Mutations in a minibinder against a glycerol-3-phosphate responsive antiterminator

The target is the glycerol-3-phosphate responsive antiterminator from Bacillota.

Target sequence: MQFEIGPVIAAVRSAEEYAAALESGAETVFVVKSDLLSLREMLAEKRGKQVFVHADTCEGLGKDKVGLEVLSRLGADGVISTKNSLIAAAKGLGLGTVQRFFLIDSLSVQTAFESVSASRPDCAELMPGVLCKEIARFRARTQPFNVKIIAGGLIESKSDVIAALSAGADAVSVGRQELWYI

Starting binder sequence: MYYTEADFERFKEIVRERPDAAGVFPDDDDLVAYVDQLITEDTDIEDFIEFLEEALDAYAERRR

Predicted structure:
Amino acid sequence: MQFEIGPVIAAVRSAEEYAAALESGAETVFVVKSDLLSLREMLAEKRGKQVFVHADTCEGLGKDKVGLEVLSRLGADGVISTKNSLIAAAKGLGLGTVQRFFLIDSLSVQTAFESVSASRPDCAELMPGVLCKEIARFRARTQPFNVKIIAGGLIESKSDVIAALSAGADAVSVGRQELWYI
Amino acid sequence: MYYTEADFERFKEIVRERPDAAGVFPDDDDLVAYVDQLITEDTDIEDFIEFLEEALDAYAERRR
Repeated sequence: MQFEIGPVIAAVRSAEEYAAALESGAETVFVVKSDLLSLREMLAEKRGKQVFVHADTCEGLGKDKVGLEVLSRLGADGVISTKNSLIAAAKGLGLGTVQRFFLIDSLSVQTAFESVSASRPDCAELMPGVLCKEIARFRARTQPFNVKIIAGGLIESKSDVIAALSAGADAVSVGRQELWYI
Repeated sequence: MYYTEADFERFKEIVRERPDAAGVFPDDDDLVAYVDQLITEDTDIEDFIEFLEEALDAYAERRR
């Protein structure tokens, strides 16, 4: 699956925030919290943007291949998940894939690398996105897999965005609307 | 210091609610070190709370 990822991704948690993201310059929107009913309404309008849906947090959605097929039929361009099995299933359906990793200790960092090696997502989202040394290390270690790196979580300022990109992230995922216009 | 004692009590409660992940912060000093590394003057405490919950849930899930 080919998809374009800009330097700033709009992360949204509600239909109101989604509507604001559609008005912004962001080319990609991450719906990081939703339910199946509100998601159907949101995806009816994408205004030409790429929309990824976090499958693990979508209430009412089966966390399996059938649920991913529902997302595809609703118009999602891709999925976000922490689970290797969902990433693999999404790839089989031709959806874009973002695997999310929480970097809380050294074991979780090593596990993230191993998971990317196994599941081969289109993008790895590293959380929190302010751990610039880990971003740089991950970039270096994942070169053979041609995975794009997204820094997400706790990115609260323009300087945070600049630091993450300078460390080697291909994009940043931000929930603060003022950051969608830089 | 960009968070209050009340905020830290909330962080401890979040860890306590997740016994399968509690070992990542064996005592308060480990949690303080992690929090101090991440919270800055720009950080929204509610955003940090949500991040911490998600991170601990993901950690617990990988432990089985």

All structures and outcomes here are computed rather than measured, with each design judged by a score of its predicted interface.

Round 1. The binder mutations E54→F/E61→M rank far worse than the starting design. Both lie in helix 3. Phenylalanine rests against target F102, as glutamate already does, while methionine gives up the salt bridge to target K83. Losing that charge pair may outweigh a new hydrogen bond from binder R62 to target S115.

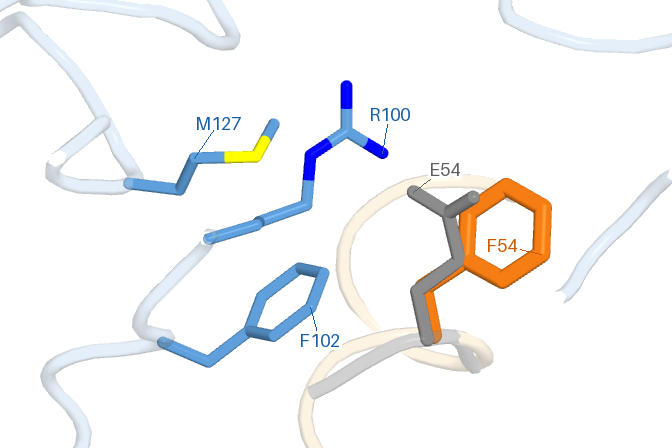
E54→F beside target R100, F102 and M127, with the old side chain gray, the new one orange and target residues blue. Each close-up shows one of several predicted models, with close polar atoms joined by dashes; the description keeps to bonds found in a majority of the models.

Round 2. F48→Y/A55→Y, also in helix 3, is computed to be strongly unfavorable. Originally, F48 meets target L154 and A55 meets target F102. The tyrosines cannot be placed reliably, so crowding at position 55 is only a possible explanation.

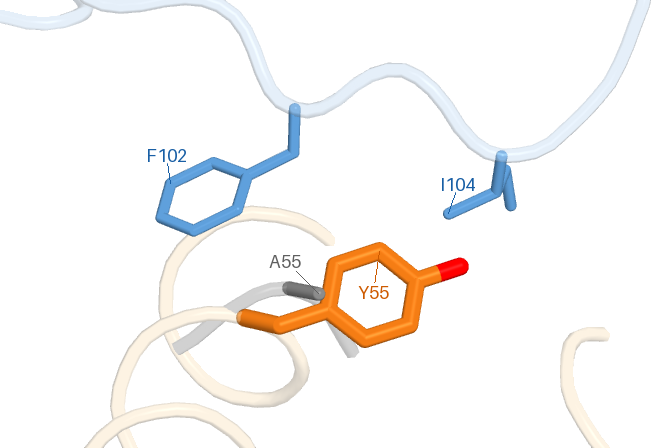
A55→Y with target F102 and I104.

Round 3. F25→I/E50→D is inferior to the starting design by the score. Loop residue 25 loses its contact with target I104, and in helix 3 the salt bridge to target R13 disappears, probably because aspartate has a shorter reach. Binder E54 gains a hydrogen bond to target H54, while binder L38 loses target L131.

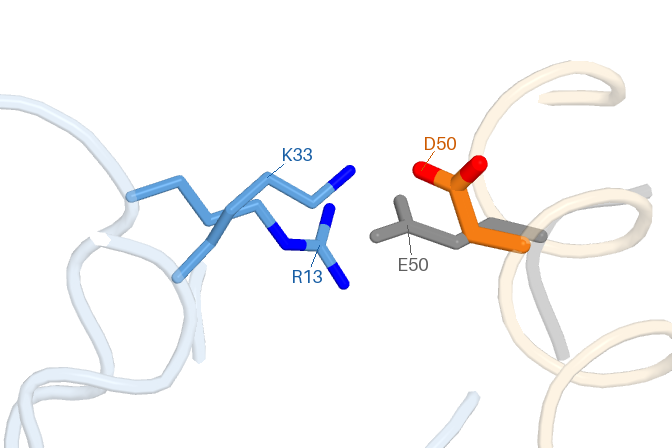
E50→D with target R13 and K33.

Round 4. The loop mutations F25→D/D42→S are predicted to impair binding severely. They replace a ring that lies against target I104 and a residue with a backbone hydrogen bond to target R176. A charge may suit the nonpolar I104 poorly, but the modelled arrangement is too uncertain to tell.

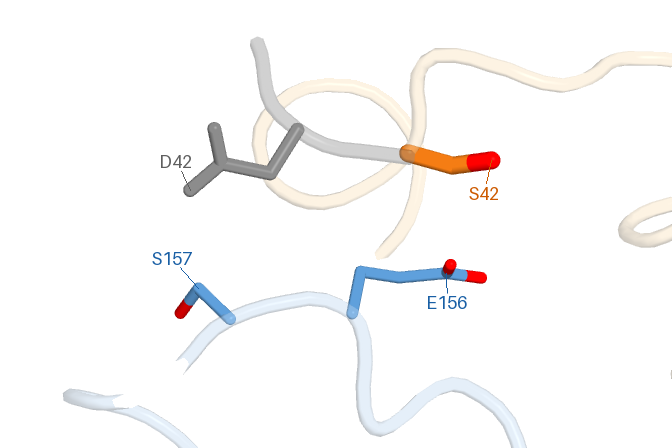
D42→S, superimposed on the earlier design's pose, with target E156 and S157.

Round 5. With F51→W/A58→M in helix 3, the design ranks far worse. Binder F51 nestles among target F102, M127, P128 and L154, and binder A58 adjoins the same F102. Tryptophan may be too large for this hydrophobic site, although no dependable structure supports that reading.

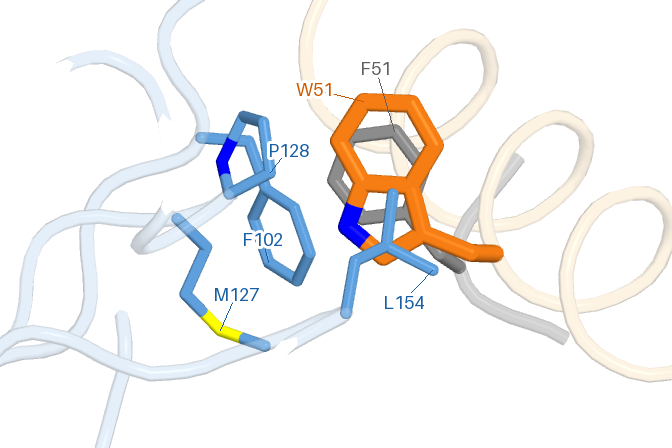
F51→W with target F102, M127, P128 and L154.

Round 6. Y34→E/D47→N/A55→K is far inferior by the score. Position 34 in helix 2 loses target I104, as does binder F25. Asparagine removes a negative charge near target E156, and lysine reaches target F102 and I104. Exchanging aromatic cover for a charge beside these nonpolar residues is a plausible cost.

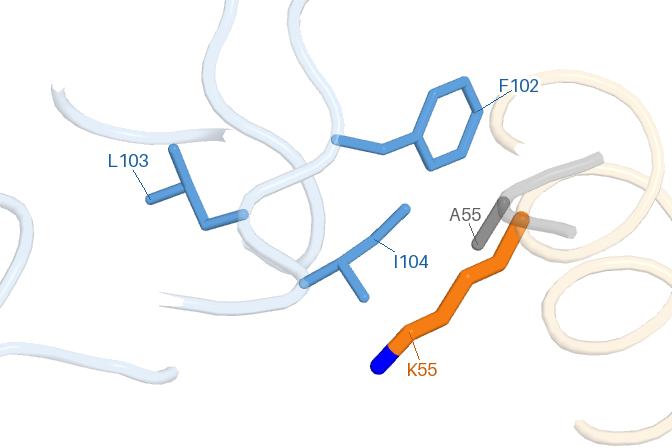
A55→K with target F102, L103 and I104.

Round 7. V24→L/I49→F ranks about level with the starting design, which remains the current lead. Leucine preserves the loop's contacts with target I104 and D105, while position 49 in helix 3 has no consistent partner before or after. Binder F25 loses target I104 without an evident net penalty.

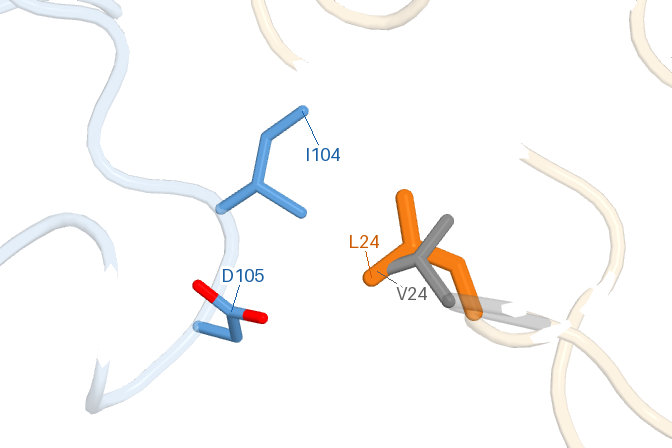
V24→L with target I104 and D105.

Round 8. V24→A/D44→R/A58→Y is predicted to improve binding and becomes the current lead. In helix 3, A58 reaches only target F102, whereas tyrosine spans target T82, F101 and F102. In the loops, R44 leans on target R176 despite their like charges, and A24 only grazes target I104. Binder A55 gains target I104, and binder R62 hydrogen-bonds to target S115. The ring's wider coverage is a likely contributor, but its effect is not isolated.

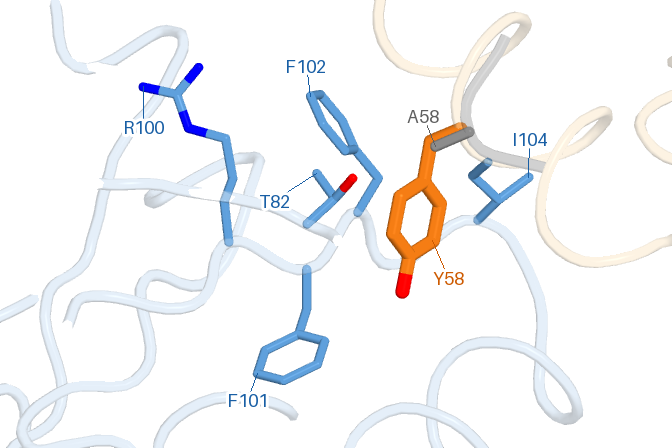
A58→Y with target T82, R100, F101, F102 and I104.

Round 9. Against the current lead, R44→E/D47→E/A55→P is computed to be highly unfavorable. Binder E44 scarcely reaches target R176, although binder E47 forms a salt bridge with it. Proline retains target F102 and I104 but lacks the amide hydrogen a helix needs. Distortion of helix 3 could explain why binder F51 loses target F102 and M127.

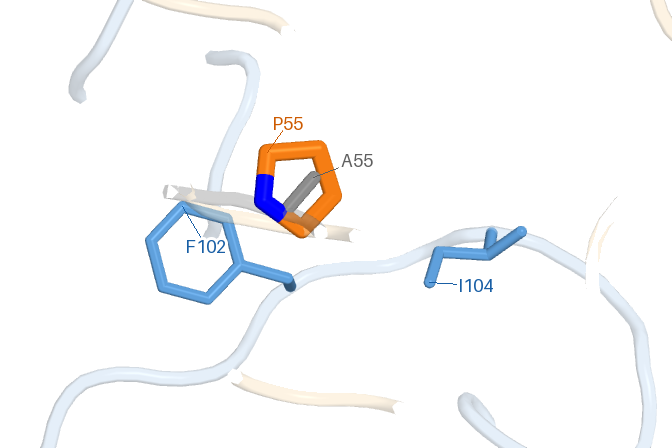
A55→P with target F102 and I104.

Round 10. F25→L/D42→T, both in loops, ranks far worse. Leucine still meets target I104, and position 42 trades contact with target S157 for a backbone hydrogen bond to target R176. The damage may be indirect, since binder Y34 loses both its packing against target I104 and its hydrogen bond to the backbone of target L103.

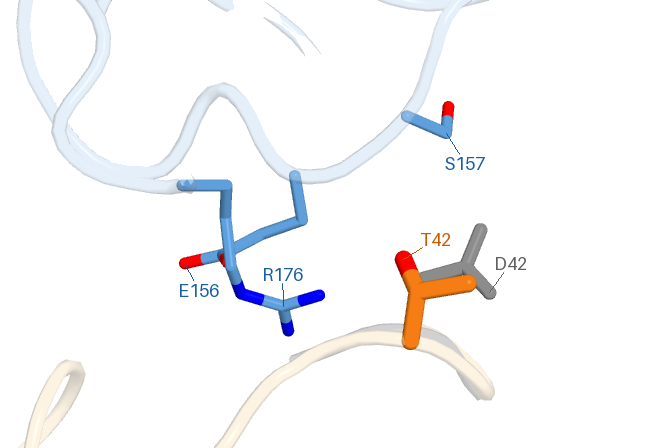
D42→T with target E156, S157 and R176.

Round 11. F25→A/F51→M/A55→R is predicted to impair binding greatly. Methionine misses target M127, which the F51 ring reaches, and binder positions 25, 34, 55 and 59 all lose target I104. New polar contacts, including a salt bridge from binder E54 to target R100, apparently cannot replace so much hydrophobic packing.

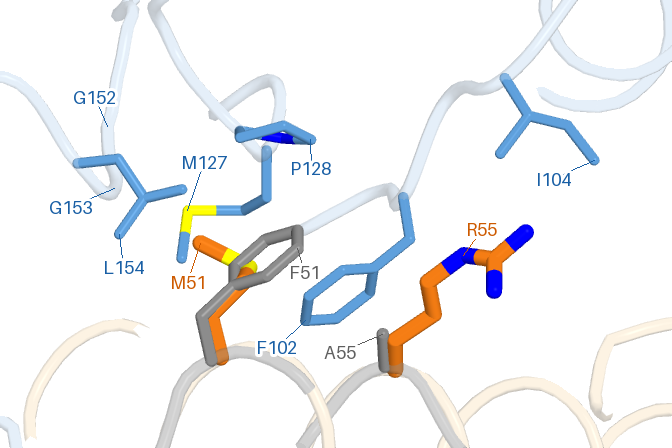
F51→M/A55→R with target F102, I104, M127, P128, G152, G153 and L154.

Round 12. E5→D/L38→V is superior by the score, and both mutations join the current lead. Position 5 in helix 1 makes no lasting target contact in either form. In helix 2, valine keeps target P128 but gives up target L131 and L154, and binder F48 also loses the latter. These reduced contacts do not explain the gain.

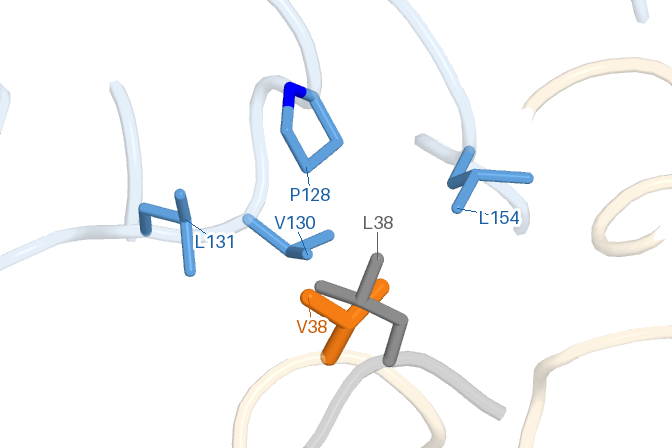
L38→V with target P128, V130, L131 and L154.

Round 13. D42→H/A55→I/Y58→L ranks far worse than the current lead. Histidine lacks the aspartate's hydrogen bond to target S157, isoleucine keeps the alanine's partners, and leucine falls short of target T82 and F101. Binder E54 also loses a salt bridge to target R13, and binder R62 its hydrogen bonds to target T82 and S115. Any of these losses could contribute.

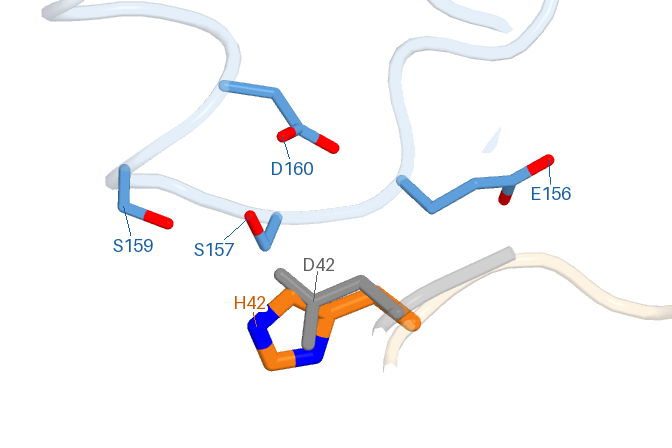
D42→H with target E156, S157, S159 and D160.

Round 14. Q37→E/T43→V is computed to be roughly neutral and is not retained. Position 37 in helix 2 lies against target L131 with either side chain. In the loop, T43 only brushes target E156, while valine settles against target L154. Binder D42 meanwhile loses target S157, so gains and losses may cancel.

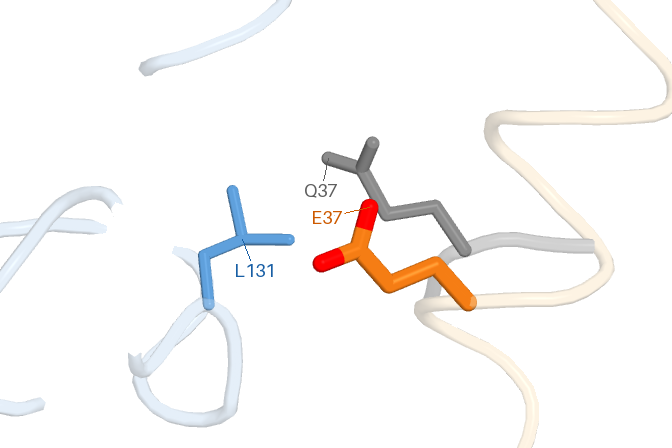
Q37→E with target L131.

Round 15. V38→L/Y58→A restores two starting residues and is inferior by the score. Leucine regains target L154, while alanine loses target T82 and F101, and binder D42 switches from target S157 to R176. The result supports V38 and Y58 as a pair without separating their contributions.

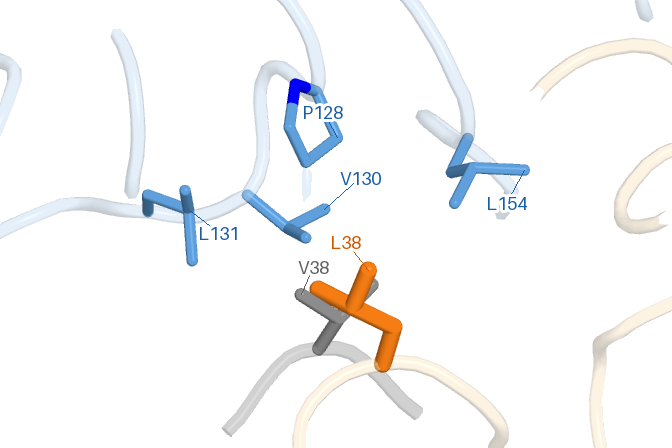
V38→L with target P128, V130, L131 and L154.

Round 16. V38→A/D42→Y is computed to be unfavorable. Alanine only skims target P128, where valine packs, and tyrosine stays beside target S157 without the hydrogen bond. Either loss could matter, even though binder F48 recovers target L154.

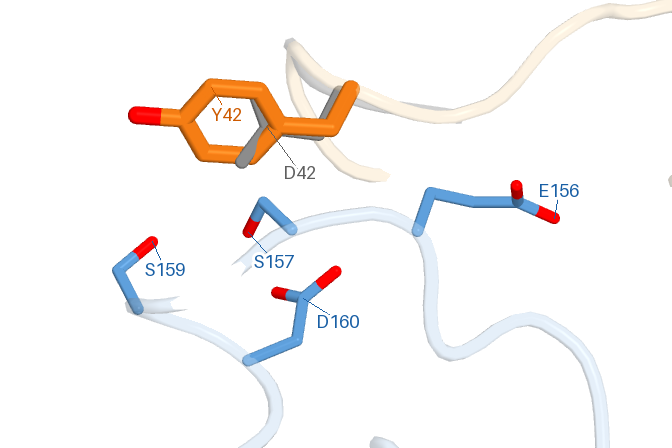
D42→Y with target E156, S157, S159 and D160.

The best design overall comes from round 12 and carries E5→D/V24→A/L38→V/D44→R/A58→Y. It ranks far better than the start, and its interface is predicted with confidence.

Final binder sequence: MYYTDADFERFKEIVRERPDAAGAFPDDDDLVAYVDQVITEDTRIEDFIEFLEEALDYYAERRR

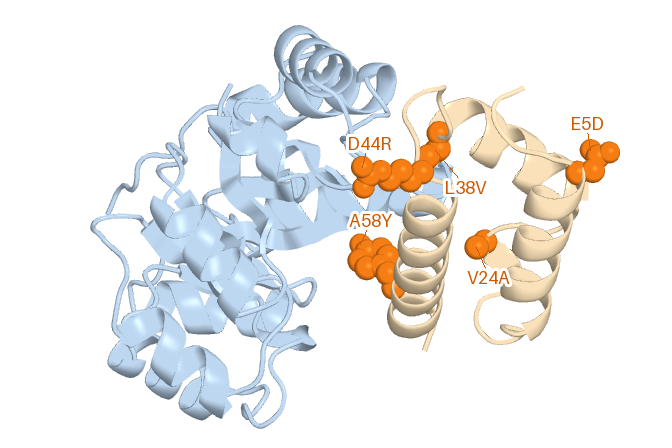
The final complex, with the target pale blue, the binder pale orange and side chains that differ from the start as orange spheres.

The predictions favor a binder that covers the target's hydrophobic surface with aromatic side chains. Binder F51 sits among target F102, M127, P128 and L154, binder Y58 extends across target T82, F101 and F102, and binder F25, Y34 and Y59 gather around target I104. Smaller residues complete the packing, with alanine at binder position 55 and valine at 38.

Around this core, the favored design pairs binder E50 and E54 with target R13, and binder E61 with target K83. Hydrogen bonds link binder Y34 to the backbone of target L103, binder D42 to target S157, and binder R62 to target T82 and S115.

The predictions disfavor bulky, charged or proline residues at binder position 55, and every variant that replaces binder F25, D42 or F51 ranks lower. New salt bridges do not rescue variants that lose core packing. Because the mutations always come in combination, each single-position preference remains an inference.